Nanobody edits against an EscE/YscE/SsaE family co-chaperone

The target is an EscE/YscE/SsaE family type III secretion system needle protein co-chaperone from Candidatus Competibacteraceae.

Target sequence: MTSPQTAHCFPLEDELQADGQGVLRRLLLEDLSQQAAQIKRVLDGGVAPAEFERVYNLHNAINAAATVVEKVWQRFHPA

Starting nanobody, numbered sequentially rather than by an antibody scheme: QVQLVESGGGLVQSGDSLRLSCTASGRTSSLIATGWYRQAPGKRRELVADIFSGGFTIYADSVKGRFTISRDNTKDTVYLQMNSLKPEDTAVYYCNAADKSTRVFYWGKGTQVTVSS

Modelled complex:
């Protein structure tokens, strides 16, 4: 574990744990959803062949981030 | 301001379907993330489904495969298609939306869904 001063570095996990009503969860997922839709529009509008893989991978990365946010939140707030 | 109005609730038998609608009116341009919550008597309110403005959807495990959330952007309306209803789905269903600029959540008044065995 290499986190410097684990209590106050990038503590998104801690913020999601404290997010009992899901306000932070909804805001993060909304932002990621809007970013994914913007990238999808770029893909659908046509991307030069040389750039397609890079843009496609960005879209996948955004979707993966959304999955992580939801899984982490649900682990701390099981139904 | 913003008003959310649910409709489509009712009394049905186990195995039936219902479609709930939530229509937003007022200053809706800053609304994001619309979802359905439900509350059964004596229980706390729980998330049923979320739909985000970019198209992501999230479902509670108890409704996956049976419920579908969708949105009609031209009508400021979100739908919850509820198939294969069970008595355990009996609850008041609430529509909820978030305002991006104020970070305020808006709640509808709820619509009753009752599923008899």
């Amino acid at each position: 574990m290499t986190s410097p001063q684990t209590a106050h570095c990038f503590p998104l996990e801690d913020e999601l744990q404290a997010d009992g009503q899901g306000v932070l969860r909804r805001l993060l997922l909304e932002d990621l959803s809007q970013q994914a839709a913007q990238i999808k529009r770029v893909l659908d509008g046509g991307v030069a062949p040389a750039e397609f893989e890079r843009v496609y991978n960005l879209h996948n990365a955004i979707n993966a981030a959304a999955t992580v946010v939801e899984k982490v939140w649900q682990r701390f707030h099981p139904a | 301001q913003v008003q959310l109005v649910e409709s489509g609730g009712g009394l049905v038998q186990s195995g039936d379907s219902l479609r709930l609608s939530c229509t937003a009116s007022g200053r809706t341009s800053s609304l994001i993330a619309t979802g359905w919550y439900r509350q059964a008597p004596g229980k706390r309110r729980e998330l049923v489904a979320d739909i985000f403005s970019g198209g992501f959807t999230i479902y509670a495990d108890s409704v996956k495969g049976r419920f579908t959330i969708s949105r009609d952007n031209t009508k400021d309306t979100v739908y919850l298609q509820m198939n294969s209803l069970k008595p355990e789905d009996t609850a008041v269903y609430y529509c909820n939306a978030a305002d991006k600029s104020t970070r305020v959540f808006y709640w509808g008044k709820g619509t009753q869904v009752t599923v008899s065995s």

Every structure and binding effect here is a computer prediction, not a measurement.

1. The first mutant combines p.Ile32Leu in CDR1 with p.Ala98Leu in CDR3. Ile32 rests against target Leu27 and Glu30, while Ala98 has no lasting contact. The pair is predicted to improve binding and becomes the baseline, the design that subsequent edits are made on and compared with. Binder Leu32 keeps only the Glu30 contact, and Leu98 reaches target Val23 and Leu27. Covering that hydrophobic patch is a plausible benefit, though neither edit is tested alone.

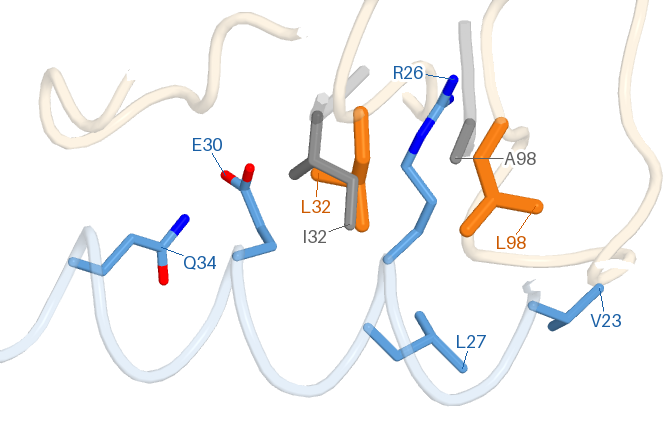
Edits p.Ile32Leu and p.Ala98Leu, with old side chains gray, new ones orange, and target Val23, Arg26, Leu27, Glu30 and Gln34 blue. Dashes in these pictures mark polar contacts in a single prediction; a bond that most other predictions lack is treated as absent in the text.

2. In CDR2, p.Asp50Gln replaces an aspartate that forms salt bridges with target Arg25 and Arg26. This is predicted to impair binding, so Asp50 stays. Glutamine offers only a hydrogen bond to Arg25, and binder Asn96 loses its bond to Arg26. A neutral amide is probably a poorer partner than a carboxylate for two adjacent positive charges.

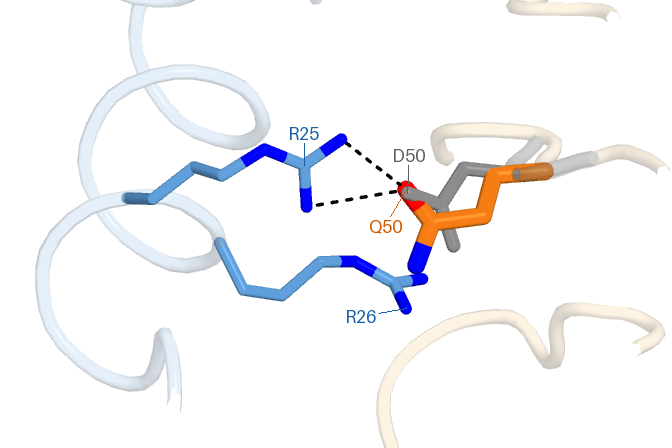
The p.Asp50Gln edit beside target Arg25 and Arg26.

3. With p.Asp50Tyr, the same partner of target Arg25 and Arg26 becomes aromatic. The edit is predicted to impair binding severely and is dropped. The mutant has no reliable modelled pose, so its contacts are unknown. Losing the negative charge is a likely cost, perhaps compounded by an awkward fit of the ring.

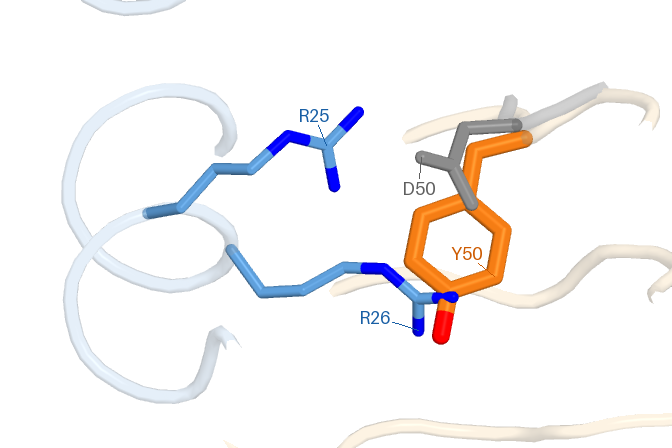
The p.Asp50Tyr mutant overlaid on the baseline pose, with target Arg25 and Arg26.

4. The CDR1 edit p.Ala33Arg changes a residue that lies against target Arg26 and makes a backbone hydrogen bond with it. Predicted binding is greatly impaired, and the baseline keeps Ala33. No trustworthy arrangement of the complex emerges. On chemical grounds, a long cationic side chain could both crowd and repel the target's arginine.

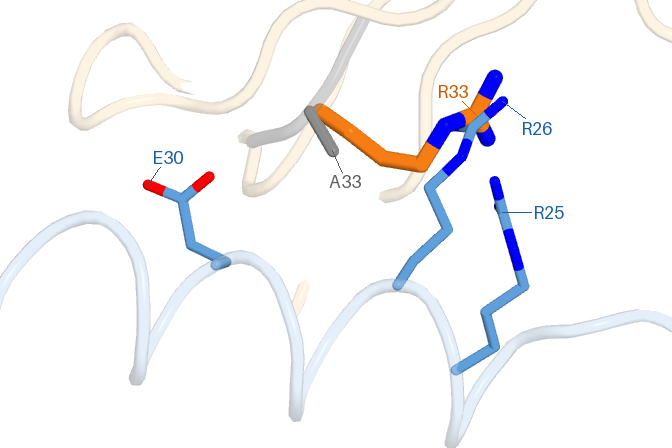
The p.Ala33Arg mutant placed on the baseline pose, near target Arg25, Arg26 and Glu30.

5. Gly54 in CDR2 makes a backbone hydrogen bond to target Ser33, and p.Gly54Asn gives it a side chain. The change is predicted to impair binding and is not kept. Asn54 touches Ser33 and bonds to its backbone, but binder Gly55 and Phe56 lose their backbone bonds to that serine, and Phe56 leaves target Leu32. The new contacts apparently do not repay the disturbance to the loop.

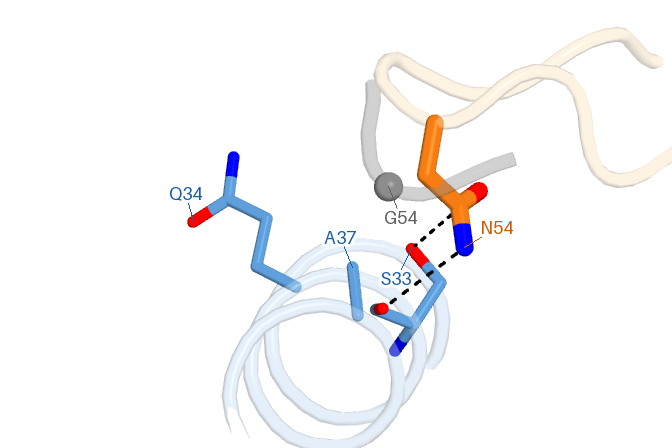
Target Ser33, Gln34 and Ala37 around p.Gly54Asn.

6. In CDR3, p.Phe105Met replaces a ring that lies across target Gln21, Gly22, Val23 and Arg26 in the baseline. Binding is predicted to stay about the same, so Phe105 remains. Methionine holds on to Val23 and Arg26 only, which suggests that the ring's wider coverage adds little.

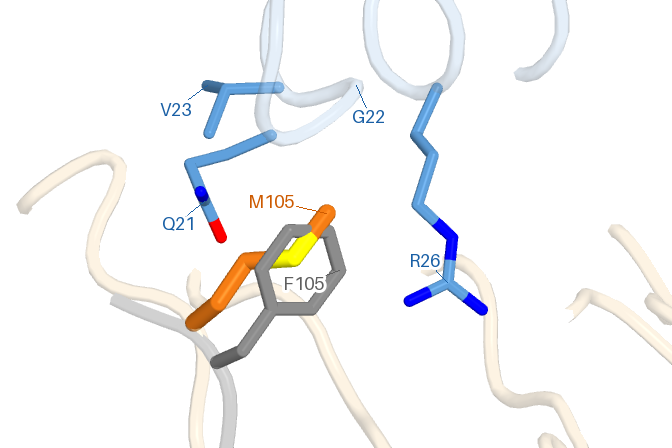
The p.Phe105Met edit with target Gln21, Gly22, Val23 and Arg26.

7. Next, p.Gly54Leu puts a hydrophobic side chain on the glycine whose backbone bonds to target Ser33. It is predicted to impair binding sharply and is discarded. Leu54 leans on target Gln34, while the backbone bonds from binder positions 54, 55 and 56 to Ser33 disappear, along with the contact between Phe56 and target Leu32. Touching Gln34 seems poor compensation for those losses.

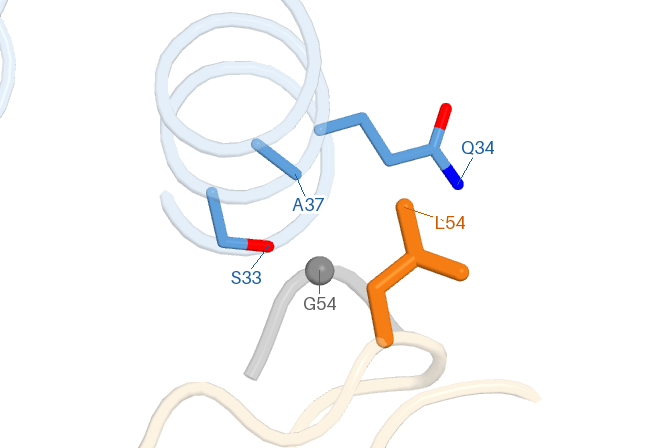
A view of p.Gly54Leu with target Ser33, Gln34 and Ala37.

8. The edit p.Gly35Glu adds an acid to CDR1, where the glycine only grazes target Arg26. Predicted binding is essentially unchanged, and the edit is left out. Glu35 forms salt bridges with target Arg25 and Arg26, but binder Asp50 gives up its bridge to Arg26, and Phe105 slips off target Gly22. The new acid may largely be taking over work that Asp50 already does.

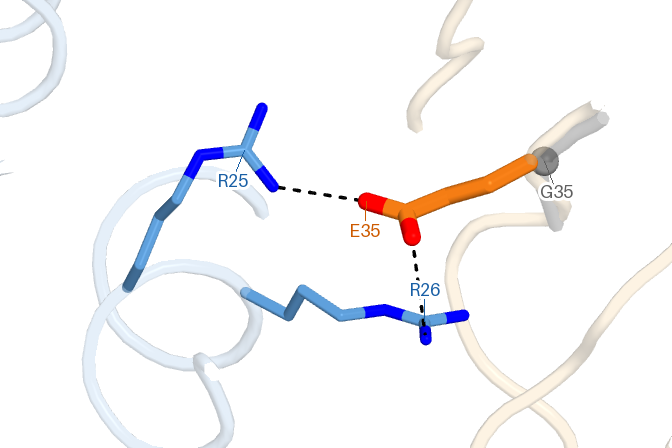
Target Arg25 and Arg26 next to p.Gly35Glu.

9. With p.Phe105Gln, a polar amide replaces the ring covering target Gln21, Gly22, Val23 and Arg26. This is predicted to neither improve nor impair binding appreciably, and the baseline stands. Gln105 touches Val23 and hydrogen bonds to Arg26 and the backbone of Gln21. Polar contacts seem an even trade for aromatic packing here.

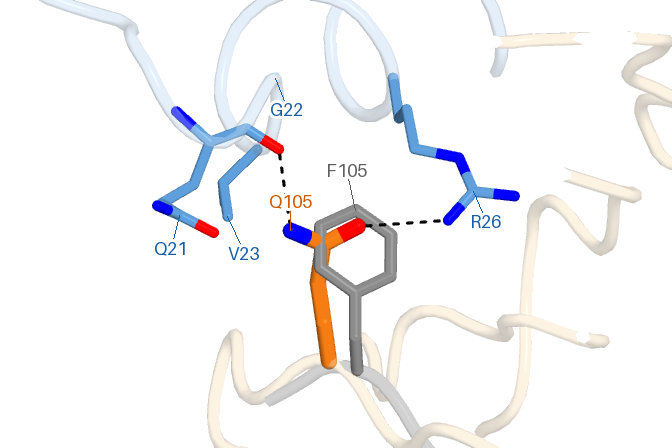
The p.Phe105Gln edit among target Gln21, Gly22, Val23 and Arg26.

10. In CDR2, p.Phe56Ile shrinks a residue that nestles among target Leu32, Ser33, Ala36, Asn63 and Ala66 and makes a backbone bond to Ser33. The prediction is for little change in binding, so Phe56 is retained. Ile56 contacts only Ser33 but preserves the backbone bond. Meanwhile, binder Arg44 meets target Ala79, and binder Phe52 meets Ser33. Either these gains offset the lost packing, or the ring matters less than its reach suggests.

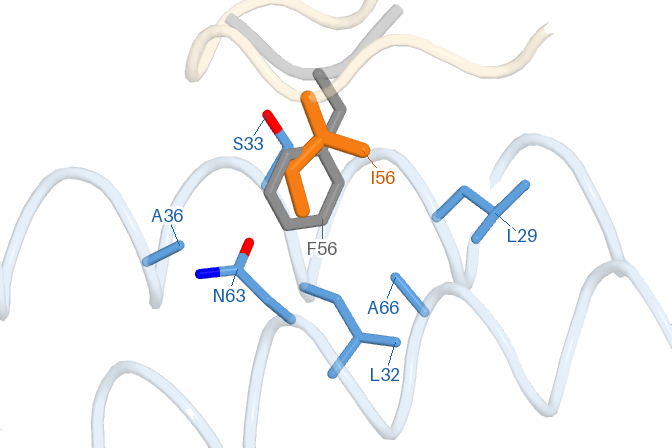
Target Leu29, Leu32, Ser33, Ala36, Asn63 and Ala66 around p.Phe56Ile.

11. The edit p.Phe56Asn makes the same residue small and polar, removing the ring from its place between target Leu32, Ser33, Ala36, Asn63 and Ala66. It is predicted to impair binding and is set aside. Asn56 hydrogen bonds to Ser33, but the backbone bonds from binder positions 55 and 56 are gone. Taken with the isoleucine result, this suggests that a hydrophobic side chain helps seat the loop against the target helix.

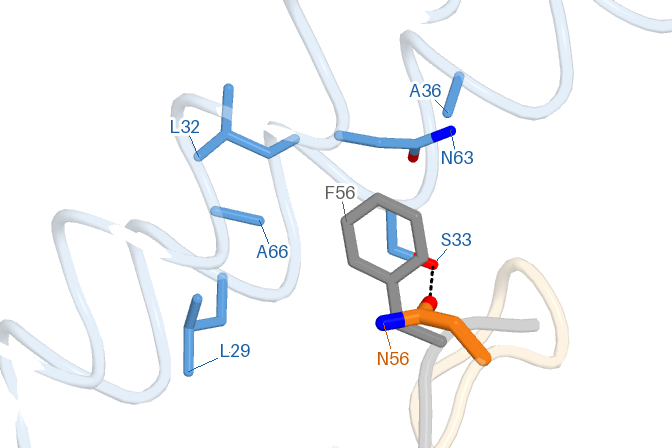
The p.Phe56Asn edit with target Leu29, Leu32, Ser33, Ala36, Asn63 and Ala66.

12. Asn96 in CDR3 hydrogen bonds to target Arg26, and p.Asn96Ala trims it to a methyl group. Predicted binding hardly moves, leaving the baseline as it is. Ala96 makes no persistent contact with the target. The bond looks dispensable, perhaps because Arg26 has several other partners on the binder.

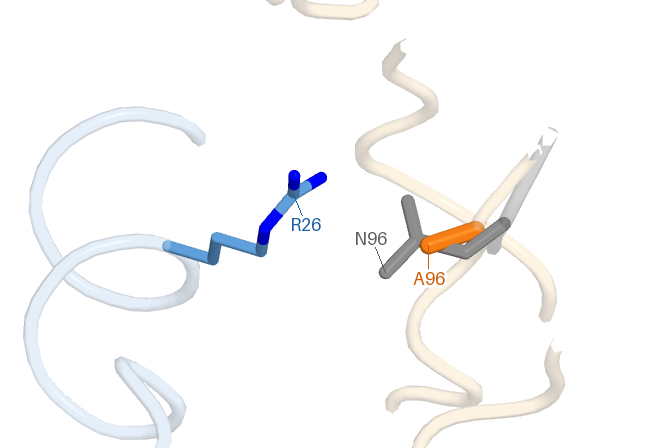
Target Arg26 beside p.Asn96Ala.

13. Back in CDR1, p.Leu32Asn alters the binder leucine that rests on target Glu30. No clear effect on binding is predicted, and leucine stays. Asn32 still touches Glu30 and adds a hydrogen bond to it, while binder Lys100 gains a salt bridge with target Asp31. Such polar contacts may only just repay the cost of shedding water.

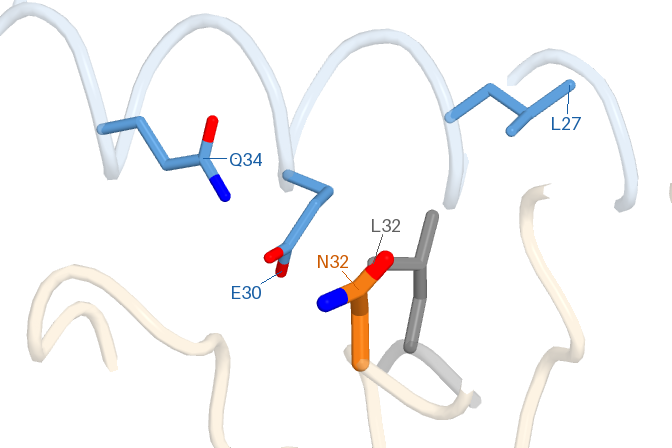
A view of p.Leu32Asn with target Leu27, Glu30 and Gln34.

14. With p.Phe105Asp, a short acid replaces the ring that spans target Gln21, Gly22, Val23 and Arg26. The edit is predicted to improve binding, and this mutant becomes the baseline. Asp105 forms a salt bridge with Arg26, although the ring's packing is lost and Arg26 no longer bridges to binder Asp50 or bonds to the backbone of Ala33. Since methionine and glutamine make little difference at this position, the negative charge is the likely advantage.

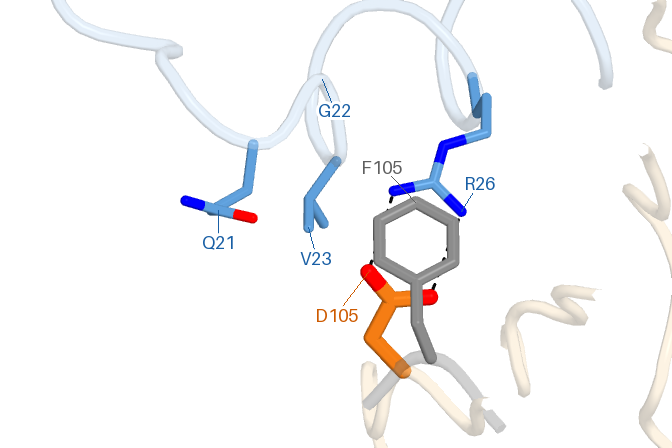
Target Gln21, Gly22, Val23 and Arg26 around p.Phe105Asp.

15. On the Asp105 baseline, p.Gly54Val revisits the glycine that bonds through its backbone to target Ser33. Predicted binding comes out about level, so glycine remains. Val54 sits against target Ser33, Gln34 and Ala37. The loop again loses its backbone bonds to Ser33, and Phe56 its contact with target Leu32, but valine's broader nonpolar packing may make up the difference. The changed baseline complicates comparison with the earlier edits here.

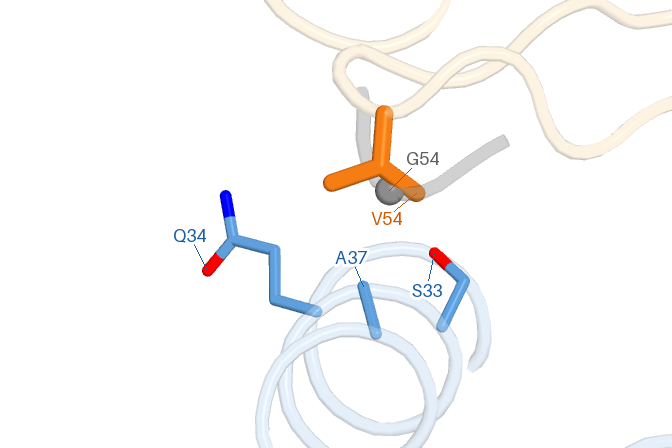
The p.Gly54Val edit facing target Ser33, Gln34 and Ala37.

16. The edit p.Gly54Leu now returns with Asp105 present, again replacing the glycine bonded to target Ser33. It is predicted to impair binding and is not carried forward. Leu54 reaches only target Gln34, and the loop loses the same contacts as with valine, although Asp105 picks up target Val23. Because valine and leucine share a baseline here, the difference probably lies in how well each side chain makes up for those losses.

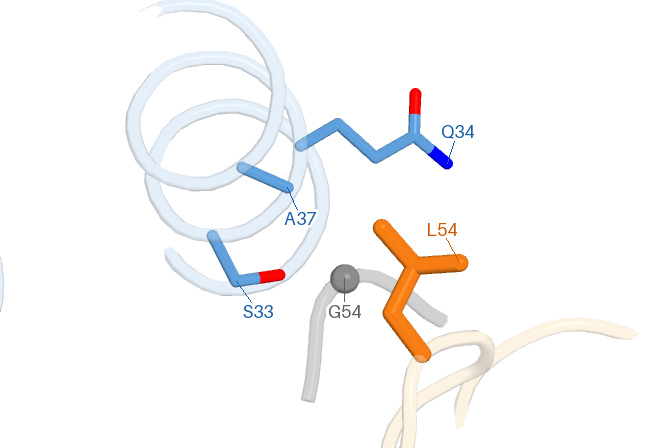
Target Ser33, Gln34 and Ala37 with p.Gly54Leu on the Asp105 baseline.

17. This mutant pairs p.Leu32Tyr with p.Asp50Trp. Binder Leu32 touches target Glu30, and Asp50 now bridges only to target Arg25. Together the edits are predicted to impair binding, and neither is kept. Tyr32 stays on Glu30, while Trp50 lies against Arg25 and Arg26. Binder Ala33 regains its backbone bond to Arg26 and Ile58 meets target Leu29, but Leu98 loses target Leu27. Blaming the missing salt bridge would fit the other Asp50 mutants, though the two edits cannot be separated.

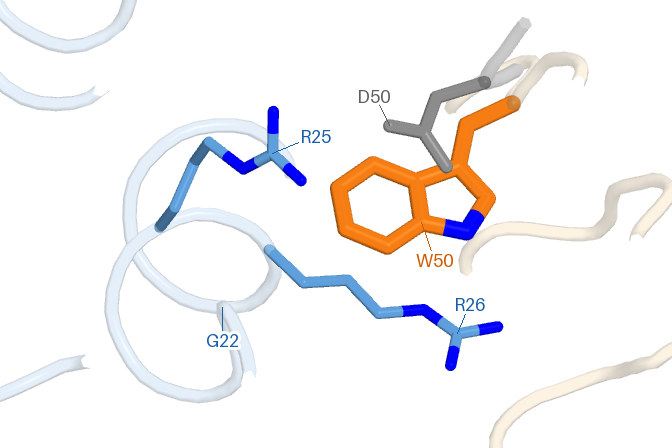
The p.Asp50Trp edit with target Gly22, Arg25 and Arg26.

18. In CDR2, p.Ile58Asn changes a hydrophobic residue lying against target Glu70. Binding is predicted to improve, and Asn58 joins the baseline. The asparagine touches the same glutamate with no new hydrogen bond, so the contacts do not explain the gain. A polar side chain may simply be more comfortable beside a charged one.

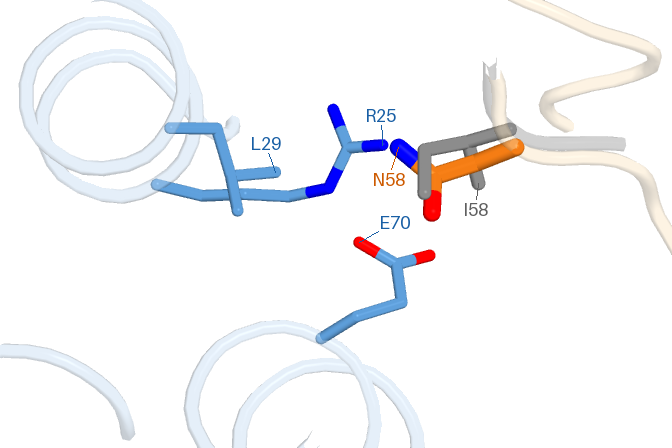
Target Arg25, Leu29 and Glu70 around p.Ile58Asn.

19. The edits p.Ala33Lys and p.Asp105Glu alter two partners of target Arg26: Ala33 rests against it, and Asp105 forms a salt bridge with it. The combination is predicted to impair binding heavily, so both are dropped. There is no dependable pose from which to read contacts. Lysine may bring the same crowding and repulsion suspected for arginine at position 33, but the longer acid at 105 could also contribute.

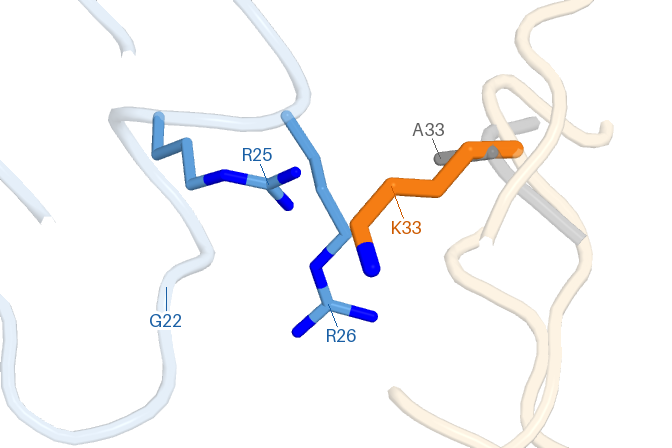
The p.Ala33Lys edit superimposed on the baseline pose, with target Gly22, Arg25 and Arg26.

The best design overall is mutant 18, which carries p.Ile32Leu, p.Ile58Asn, p.Ala98Leu and p.Phe105Asp. Together these are predicted to improve binding greatly over the starting nanobody, and the interface is modelled with confidence.

Final sequence: QVQLVESGGGLVQSGDSLRLSCTASGRTSSLLATGWYRQAPGKRRELVADIFSGGFTNYADSVKGRFTISRDNTKDTVYLQMNSLKPEDTAVYYCNALDKSTRVDYWGKGTQVTVSS

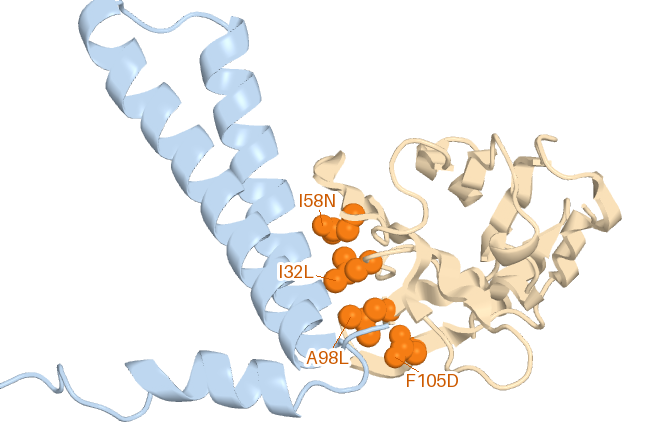
The whole final complex, with the target pale blue, the binder pale orange, and side chains that differ from the start as orange spheres.

For this target, the predictions favor acids facing its Arg25 and Arg26, with binder Asp50 pairing with the first and Asp105 with the second. A small residue at binder position 33 fits beside Arg26. Adding an acid at 35 brings no clear gain where tested, and the hydrogen bond from Asn96 appears optional.

Along the same target helix, they favor a CDR2 loop with glycine at 54, backbone bonds to target Ser33, and a hydrophobic residue at 56, either phenylalanine or isoleucine. Valine is tolerated at 54 with Asp105 present. Binder Phe52 covers target Arg26, Leu29 and Glu30, and Ser53 bonds to Glu30 and Gln34, though neither is tested by an edit. Asparagine is preferred to isoleucine at 58, next to target Glu70. Leu98 over target Val23 and Leu27 is favored in combination with binder Leu32, a position that also accepts asparagine.

The predictions argue against replacing Asp50 with a neutral or aromatic residue, putting a long positive side chain at binder position 33, using leucine or asparagine at 54, or using asparagine at 56.